Target, a DUF1349 domain-containing protein from Vibrionaceae: MTHSQQALFERFEWYNPPKRVEQTSDQLLIEPQGETDCIRSFESTIADSASFYFTRLSGDFTFQAKLDCQLVGLFDAGALMVRESAECWAKICIEKCADGGISIVSVVTDGWSDDTNNEVLQSPEAYLRITRKGNMIGLHYSLDGKQWRFVRKFGLPWSPQLQVGVAAQAPRQAGCKVSVEQMSISNQPVADFRNGE

Starting minibinder: MRKPEPEERKALAARLARERLRARGYGLDLEPGETPQEERAYEAYVDIMVLARAYLRGEISEEELLRLAEEVVREKFR

Predicted complex (target, then binder):
Amino acid sequence: MTHSQQALFERFEWYNPPKRVEQTSDQLLIEPQGETDCIRSFESTIADSASFYFTRLSGDFTFQAKLDCQLVGLFDAGALMVRESAECWAKICIEKCADGGISIVSVVTDGWSDDTNNEVLQSPEAYLRITRKGNMIGLHYSLDGKQWRFVRKFGLPWSPQLQVGVAAQAPRQAGCKVSVEQMSISNQPVADFRNGE
Amino acid sequence: MRKPEPEERKALAARLARERLRARGYGLDLEPGETPQEERAYEAYVDIMVLARAYLRGEISEEELLRLAEEVVREKFR
């Protein structure tokens, strides 16, 4: 089921190609353009410019990867994203926040974005996971790739096929870099979203 | 065909879900919850959002919407 990242990336394509990308058999390094973001703040900022390297998945799935980020500017982030359209999507991010710290941040967008700072991290490195069962999505993170922490569970009236992949953004200035390793796709959702198993 | 507003779709689905849950004796919130009943109610609401979107797009009739919404709740709370 799991393949090398190189074989998986043959199925992926870019939405908003980045300033720079470097790819090996086991690693993808993404440097987004400055002034890029993906957010729909009510009566405020709307941006759909974050770089997104995605494939299309139908039905139930679990998508996960290890991200290691160099977060320079405010709100720089590496993320996993599930997307139907510019107005309907969700992401789980490793993000540099206003207090200068690094947090797991989740955003659910159904017309407008609902964002939450979920967990403070000691470093800009974590495994992230998106799992889909029917219309329900679960978001998790892990520090070791084995023990998964629950972040968020929600449903949207999703299309059967969704865009799923890795994203990177640098909402202020350039300099953000996102390294992606151990990317995997399964057609098996996590059985219990809350306990991560 | 017009693109329905998320708020309109959510409001319609919430009304349909609440009415049918209340008819079965449940006064549950339609937010992700921690108990199995709360989870099932939320899932029913989300599934009904698919139907509400189809109705607002003119893809199904009001009669079909009401019938299918009843089936969603019945199956979740049988």

The site combined target strand residues (E84, D110, M136, K153, G155) with nearby loops (N135, L156, P157). The 78-residue binder faced it with two helices and adjoining loops; residues numbered above 78 below are the target's. All structures and binding outcomes were computed, not measured. Each step edited the incumbent, the best design so far.

## Step 1

P6→A + P32→Y + R53→Y. P6 in helix 1 lay against D110, and loop residue P32 grazed K153 and R194. R53 in helix 2 formed a salt bridge with E84, packed on P157 and hydrogen-bonded to its backbone. The set was predicted to be strongly deleterious, leaving no reliable pose. Losing arginine's charge was a plausible cause, though not isolated.

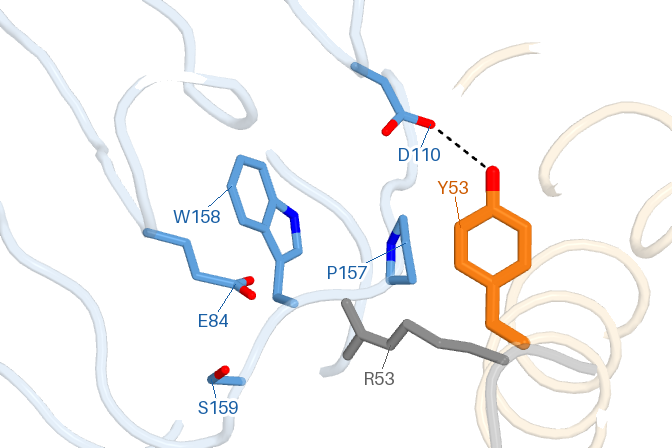
R53→Y near target E84, P157 and W158, with the old side chain gray, the new one orange and target residues blue. Each close-up shows one of several predicted models, with close polar atoms joined by dashes; only those that persist from model to model count as bonds in the text.

## Step 2

L51→A shortened a helix 2 residue with no steady target contact. The variant was predicted to bind better and became the incumbent. A51 made no steady contact either, so any benefit was presumably indirect, perhaps through how the helix packed within the binder.

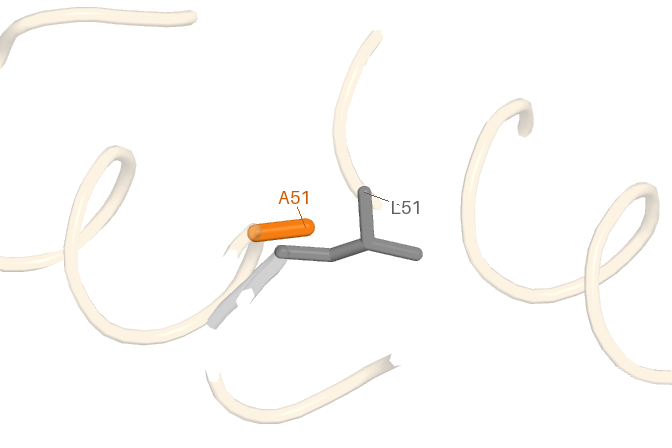
L51→A, with no target residue close enough to draw.

## Step 3

K10→E + Y42→T + R53→L. K10 in helix 1 brushed D110, while Y42 in helix 2 packed on M136 and F154 and hydrogen-bonded to the G155 backbone. R53 held E84 and P157. Predicted binding was far worse, with no dependable placement. Charge repulsion at D110, the missing ring and the lost salt bridge could each have contributed.

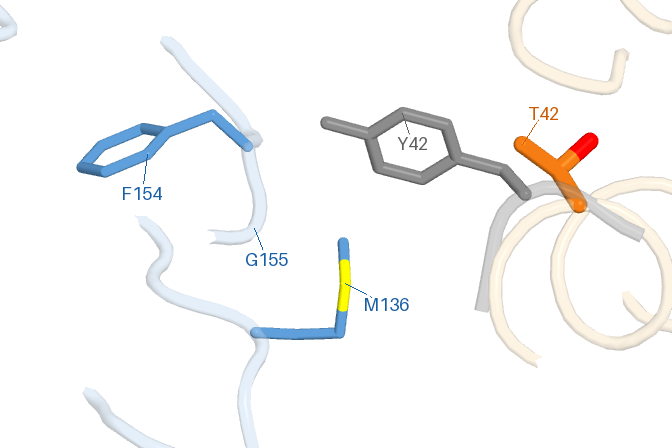
Y42→T laid onto the incumbent's pose, near target M136, F154 and G155.

## Step 4

A17→L + L30→M + G33→A. A17 in helix 1 and L30 in the loop had no steady target contacts; the G33 backbone hydrogen-bonded to R194. The combination was predicted to be neutral, and the incumbent stayed. A33 only skimmed R194, suggesting that this hydrogen bond was dispensable.

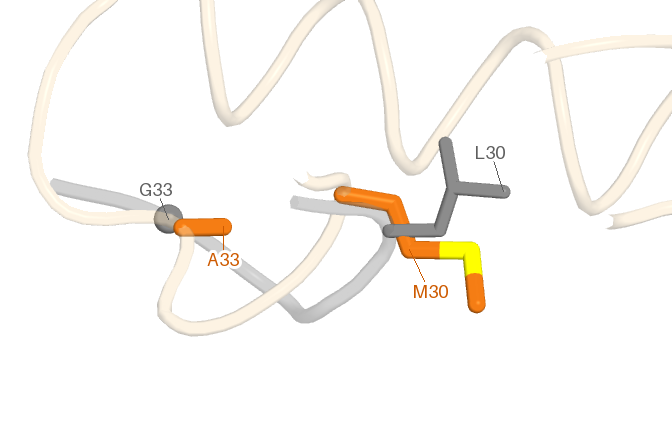
G33→A and L30→M, with no target residue within drawing range.

## Step 5

G33→R + E39→R + D47→M. G33 had its backbone bond to R194; in helix 2, E39 paired with K153 and D47 hydrogen-bonded to N135. These edits were expected to hurt badly, and the binder found no convincing pose. Arginines facing K153 and R194 probably introduced repulsion, and methionine was a poor substitute for a polar partner of N135.

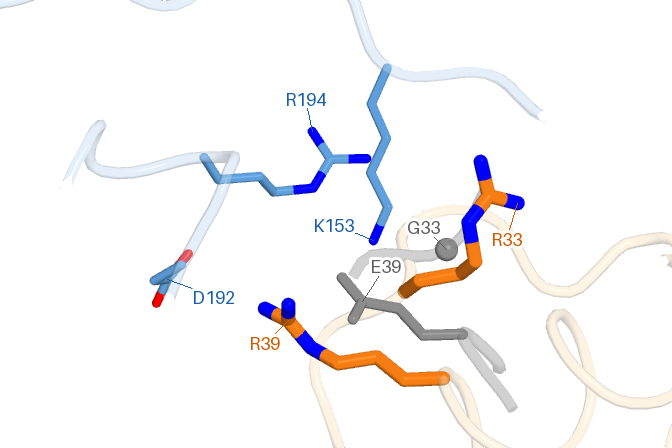
E39→R and G33→R overlaid on the incumbent's pose, near target K153, D192 and R194.

## Step 6

R9→V + E39→Q + D47→Q. R9 in helix 1 formed a salt bridge with D110 and rested on P157, while E39 and D47 engaged K153 and N135. The variant was predicted to bind worse. V9 and Q47 had no steady contacts, and Q39 scarcely reached K153. The G33–R194 bond and V46–L156 packing also disappeared. Binder K3 gained a salt bridge to E87, apparently too little to compensate.

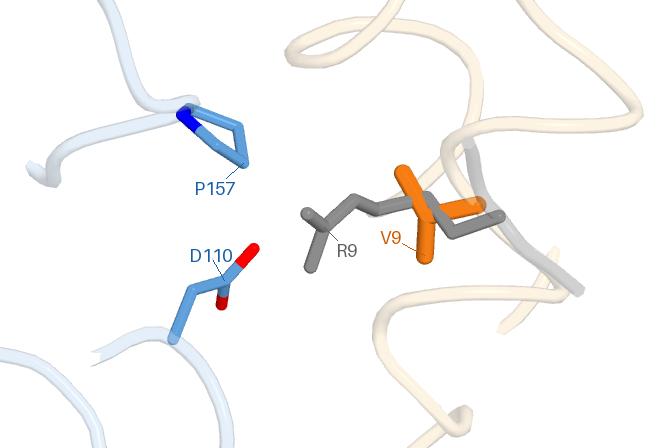
R9→V beside target D110 and P157.

## Step 7

R9→K + K10→V + E43→W. R9 touched D110 and P157, K10 grazed D110, and E43 in helix 2 packed on M136. The prediction was strongly deleterious, without a trustworthy pose. Lysine kept the charge at position 9, but tryptophan may have been too bulky beside M136; the effects could not be separated.

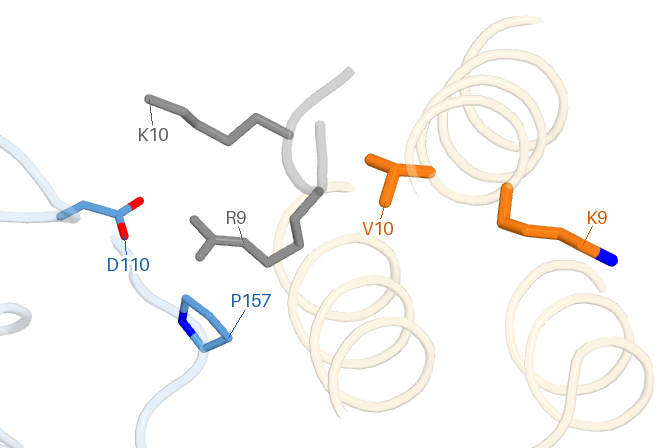
R9→K and K10→V placed on the incumbent's pose, near target D110 and P157.

## Step 8

R9→Y + Y42→F + D47→A. R9 engaged D110 and P157, Y42 contacted M136, F154 and G155, and D47 bonded to N135. This design was predicted to bind far worse. Y9 hydrogen-bonded to D110 and still packed on P157, but F42 retained only M136 and A47 hardly touched N135. The losses along helix 2 were the likelier cause.

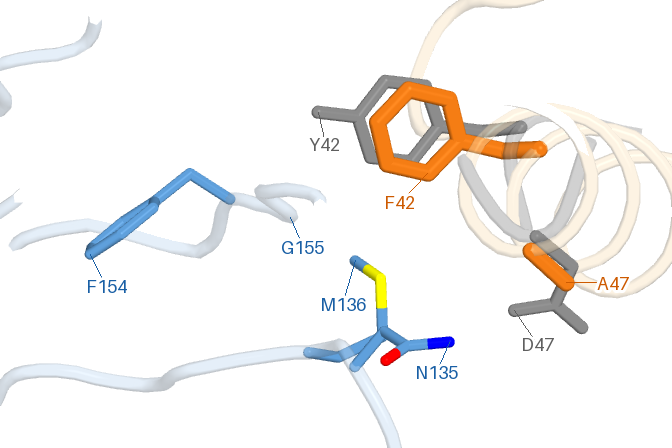
Y42→F and D47→A near target N135, M136, F154 and G155.

## Step 9

P6→L + E39→L + V46→I. P6 sat against D110, E39 paired with K153, and V46 in helix 2 nestled against N135, G155 and L156. A large loss of binding was predicted, and the pose became uncertain. Leucine could not keep the K153 salt bridge, and isoleucine may have crowded a close fit.

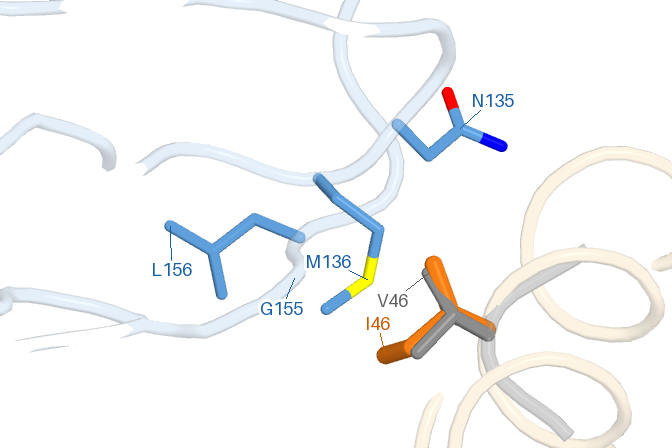
V46→I among target N135, M136, G155 and L156.

## Step 10

V46→T alone altered the side chain packed against N135, G155 and L156. It was predicted to be severely deleterious, with no credible pose. Threonine nearly matches valine in shape but replaces a methyl with a hydroxyl, so this spot probably required a nonpolar group.

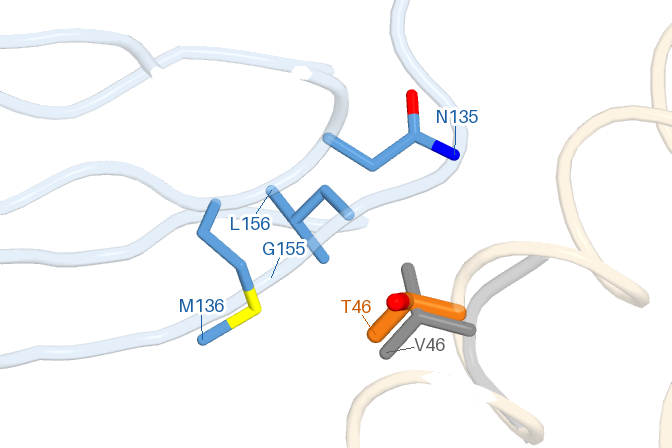
V46→T among target N135, M136, G155 and L156.

## Step 11

R9→L + Y42→R + E43→G. R9 had contacted D110 and P157, Y42 had covered M136, F154 and G155, and E43 had leaned on M136. The edits were expected to hurt greatly, and no reliable complex emerged. Leucine could not bond to D110, arginine put charge on a largely nonpolar patch, and glycine may have weakened the helix.

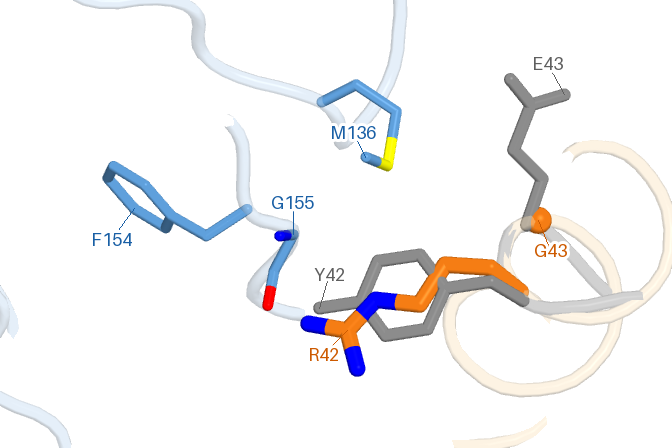
Y42→R and E43→G superimposed on the incumbent's pose, near target M136, F154 and G155.

## Step 12

Y42→F alone removed the hydroxyl from the tyrosine that packed on M136 and F154 and bonded to the G155 backbone. The variant was predicted to bind much worse and had no well-defined pose. The ring alone seemed insufficient, pointing to a role for the hydroxyl. This edit could also have accounted for step 8.

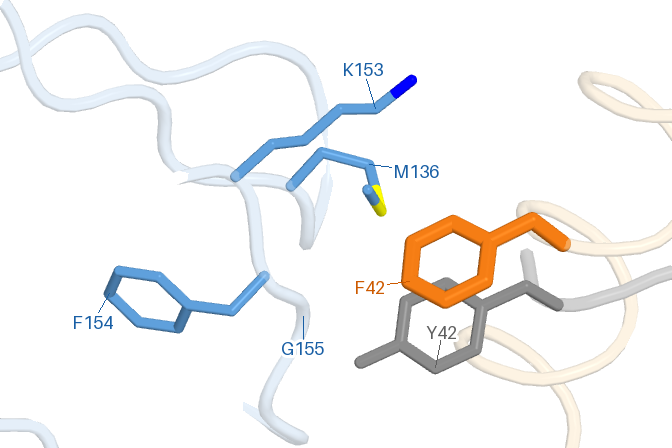
Y42→F near target M136, K153, F154 and G155.

## Step 13

R9→Y + K10→Y + T35→S. R9 engaged D110 and P157, K10 only brushed D110, and loop residue T35 had no steady contact. The set was predicted to be beneficial and was carried forward. Both tyrosines hydrogen-bonded to D110, Y9 packed on P157, and S35 remained without steady contact. The K3–E87 salt bridge appeared, while V46 lost N135. Neutral hydrogen-bond donors apparently suited D110, though no edit could be credited individually.

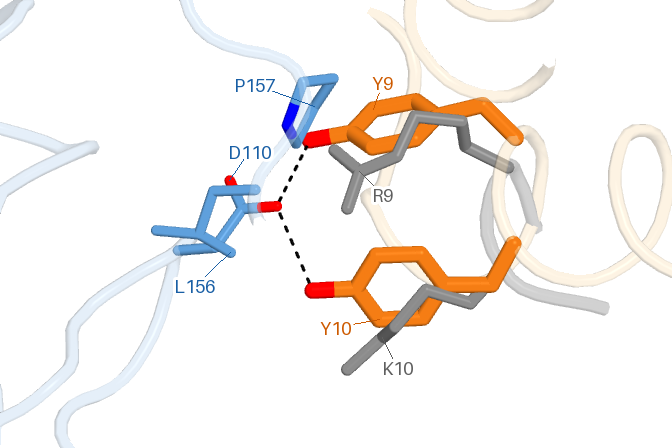
R9→Y and K10→Y near target D110, L156 and P157.

## Step 14

K3→Y + M49→W + R53→I. K3, near the N-terminus, paired with E87; M49 in helix 2 packed on P157; R53 held E84 and P157. Binding was predicted to suffer heavily, and the placement was unreliable. The edits removed the charges facing E84 and E87, and tryptophan may have overfilled the space by P157.

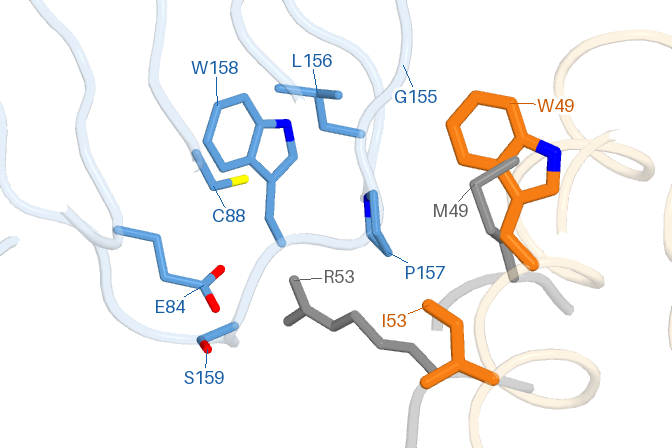
R53→I and M49→W near target E84, C88, P157 and W158.

## Step 15

Y9→E + E39→P + R53→I. Y9 contacted D110 and P157, E39 now bridged to both K153 and R194, and R53 engaged E84 and P157. The variant was predicted to bind far worse, with no settled pose. Glutamate probably repelled D110, proline could have distorted helix 2, and isoleucine could not pair with E84.

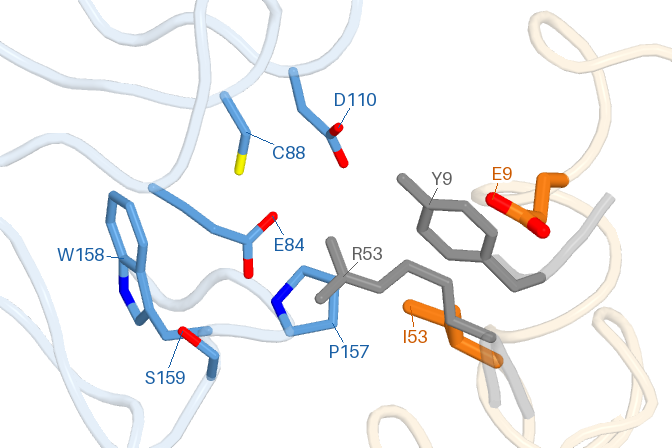
R53→I and Y9→E laid onto the incumbent's pose, near target E84, D110 and P157.

## Step 16

P6→H + Y42→T + R53→I. P6 rested on D110, Y42 contacted M136 and the G155 backbone, and R53 gripped E84 and P157. The combination was expected to hurt severely and yielded no convincing pose. As in step 3, replacing both Y42 and R53 likely stripped helix 2 of important anchors.

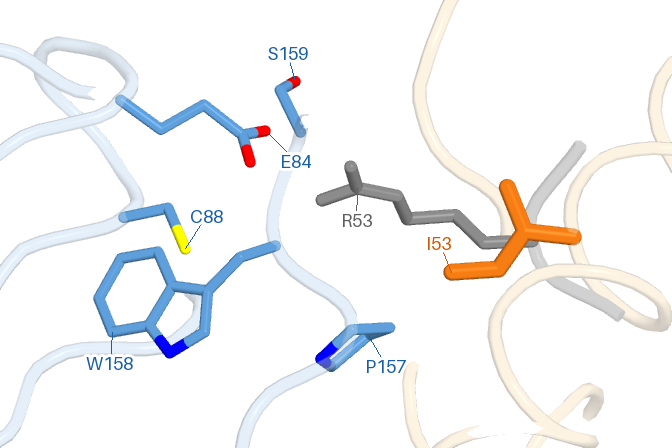
R53→I near target E84, C88, P157 and W158.

## Step 17

G27→S + D29→N + E34→R changed loop residues that had no steady target contacts. The design was predicted to bind better and became the incumbent. The new residues made no steady contacts either. V46 gained packing on M136, while Y42 lost its hydrogen bond to G155. The contacts did not clearly explain the gain; altered loop shape or charge may have contributed.

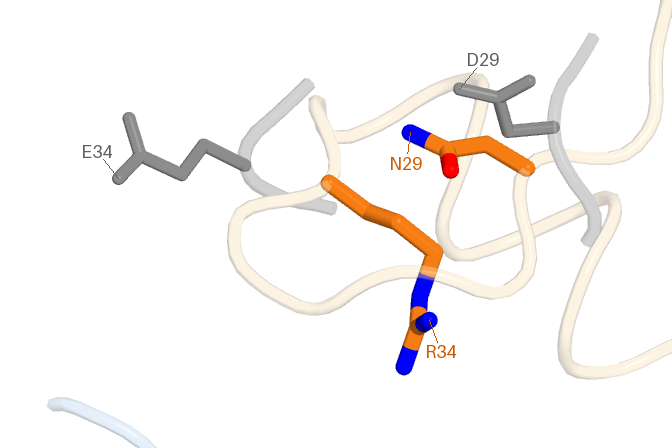
E34→R and D29→N, with no target residue near enough to show.

## Final design

The best design overall came from step 17: MRKPEPEEYYALAARLARERLRARGYSLNLEPGRSPQEERAYEAYVDIMVAARAYLRGEISEEELLRLAEEVVREKFR

It carried R9→Y + K10→Y + G27→S + D29→N + E34→R + T35→S + L51→A. It was predicted to bind far better than the start, with a confidently modelled interface.

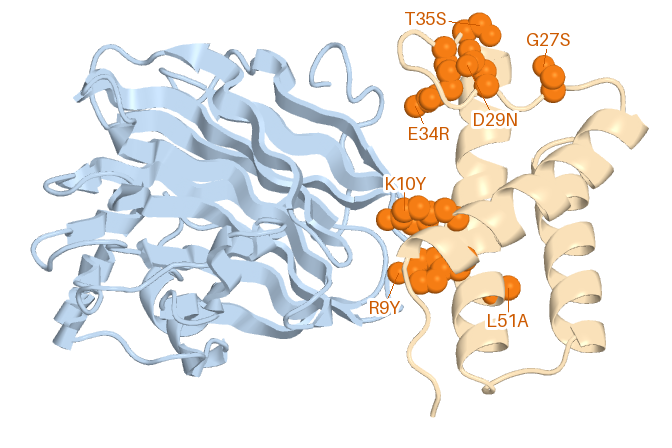
The final complex, with the target pale blue, the binder pale orange and side chains differing from the start as orange spheres.

## What the target wanted

The predictions favored a helix 2 face built around a small nonpolar V46, against target N135, M136, G155 and L156, and a tyrosine at 42, against M136. Both positions rejected even conservative single edits, although the final pose lacked the Y42–G155 bond, leaving the hydroxyl's role uncertain. E43 added packing on M136, and M49 and V50 covered P157.

Around this core, the favored designs kept an acid at 39 for K153, D47 for N135, and an arginine at 53 for E84 and P157. On helix 1 they had P6 against D110 and tyrosines at 9 and 10 hydrogen-bonding to it. These preferences rested on combined edits and were less certain.

The predictions argued most directly against a polar threonine at 46 and removal of the Y42 hydroxyl. More tentatively, they disfavored acids facing D110, bases facing K153, uncharged residues at 53 and tryptophan at 43 or 49. Positions outside the interface, at 51 and in the connecting loop, offered room for predicted gains.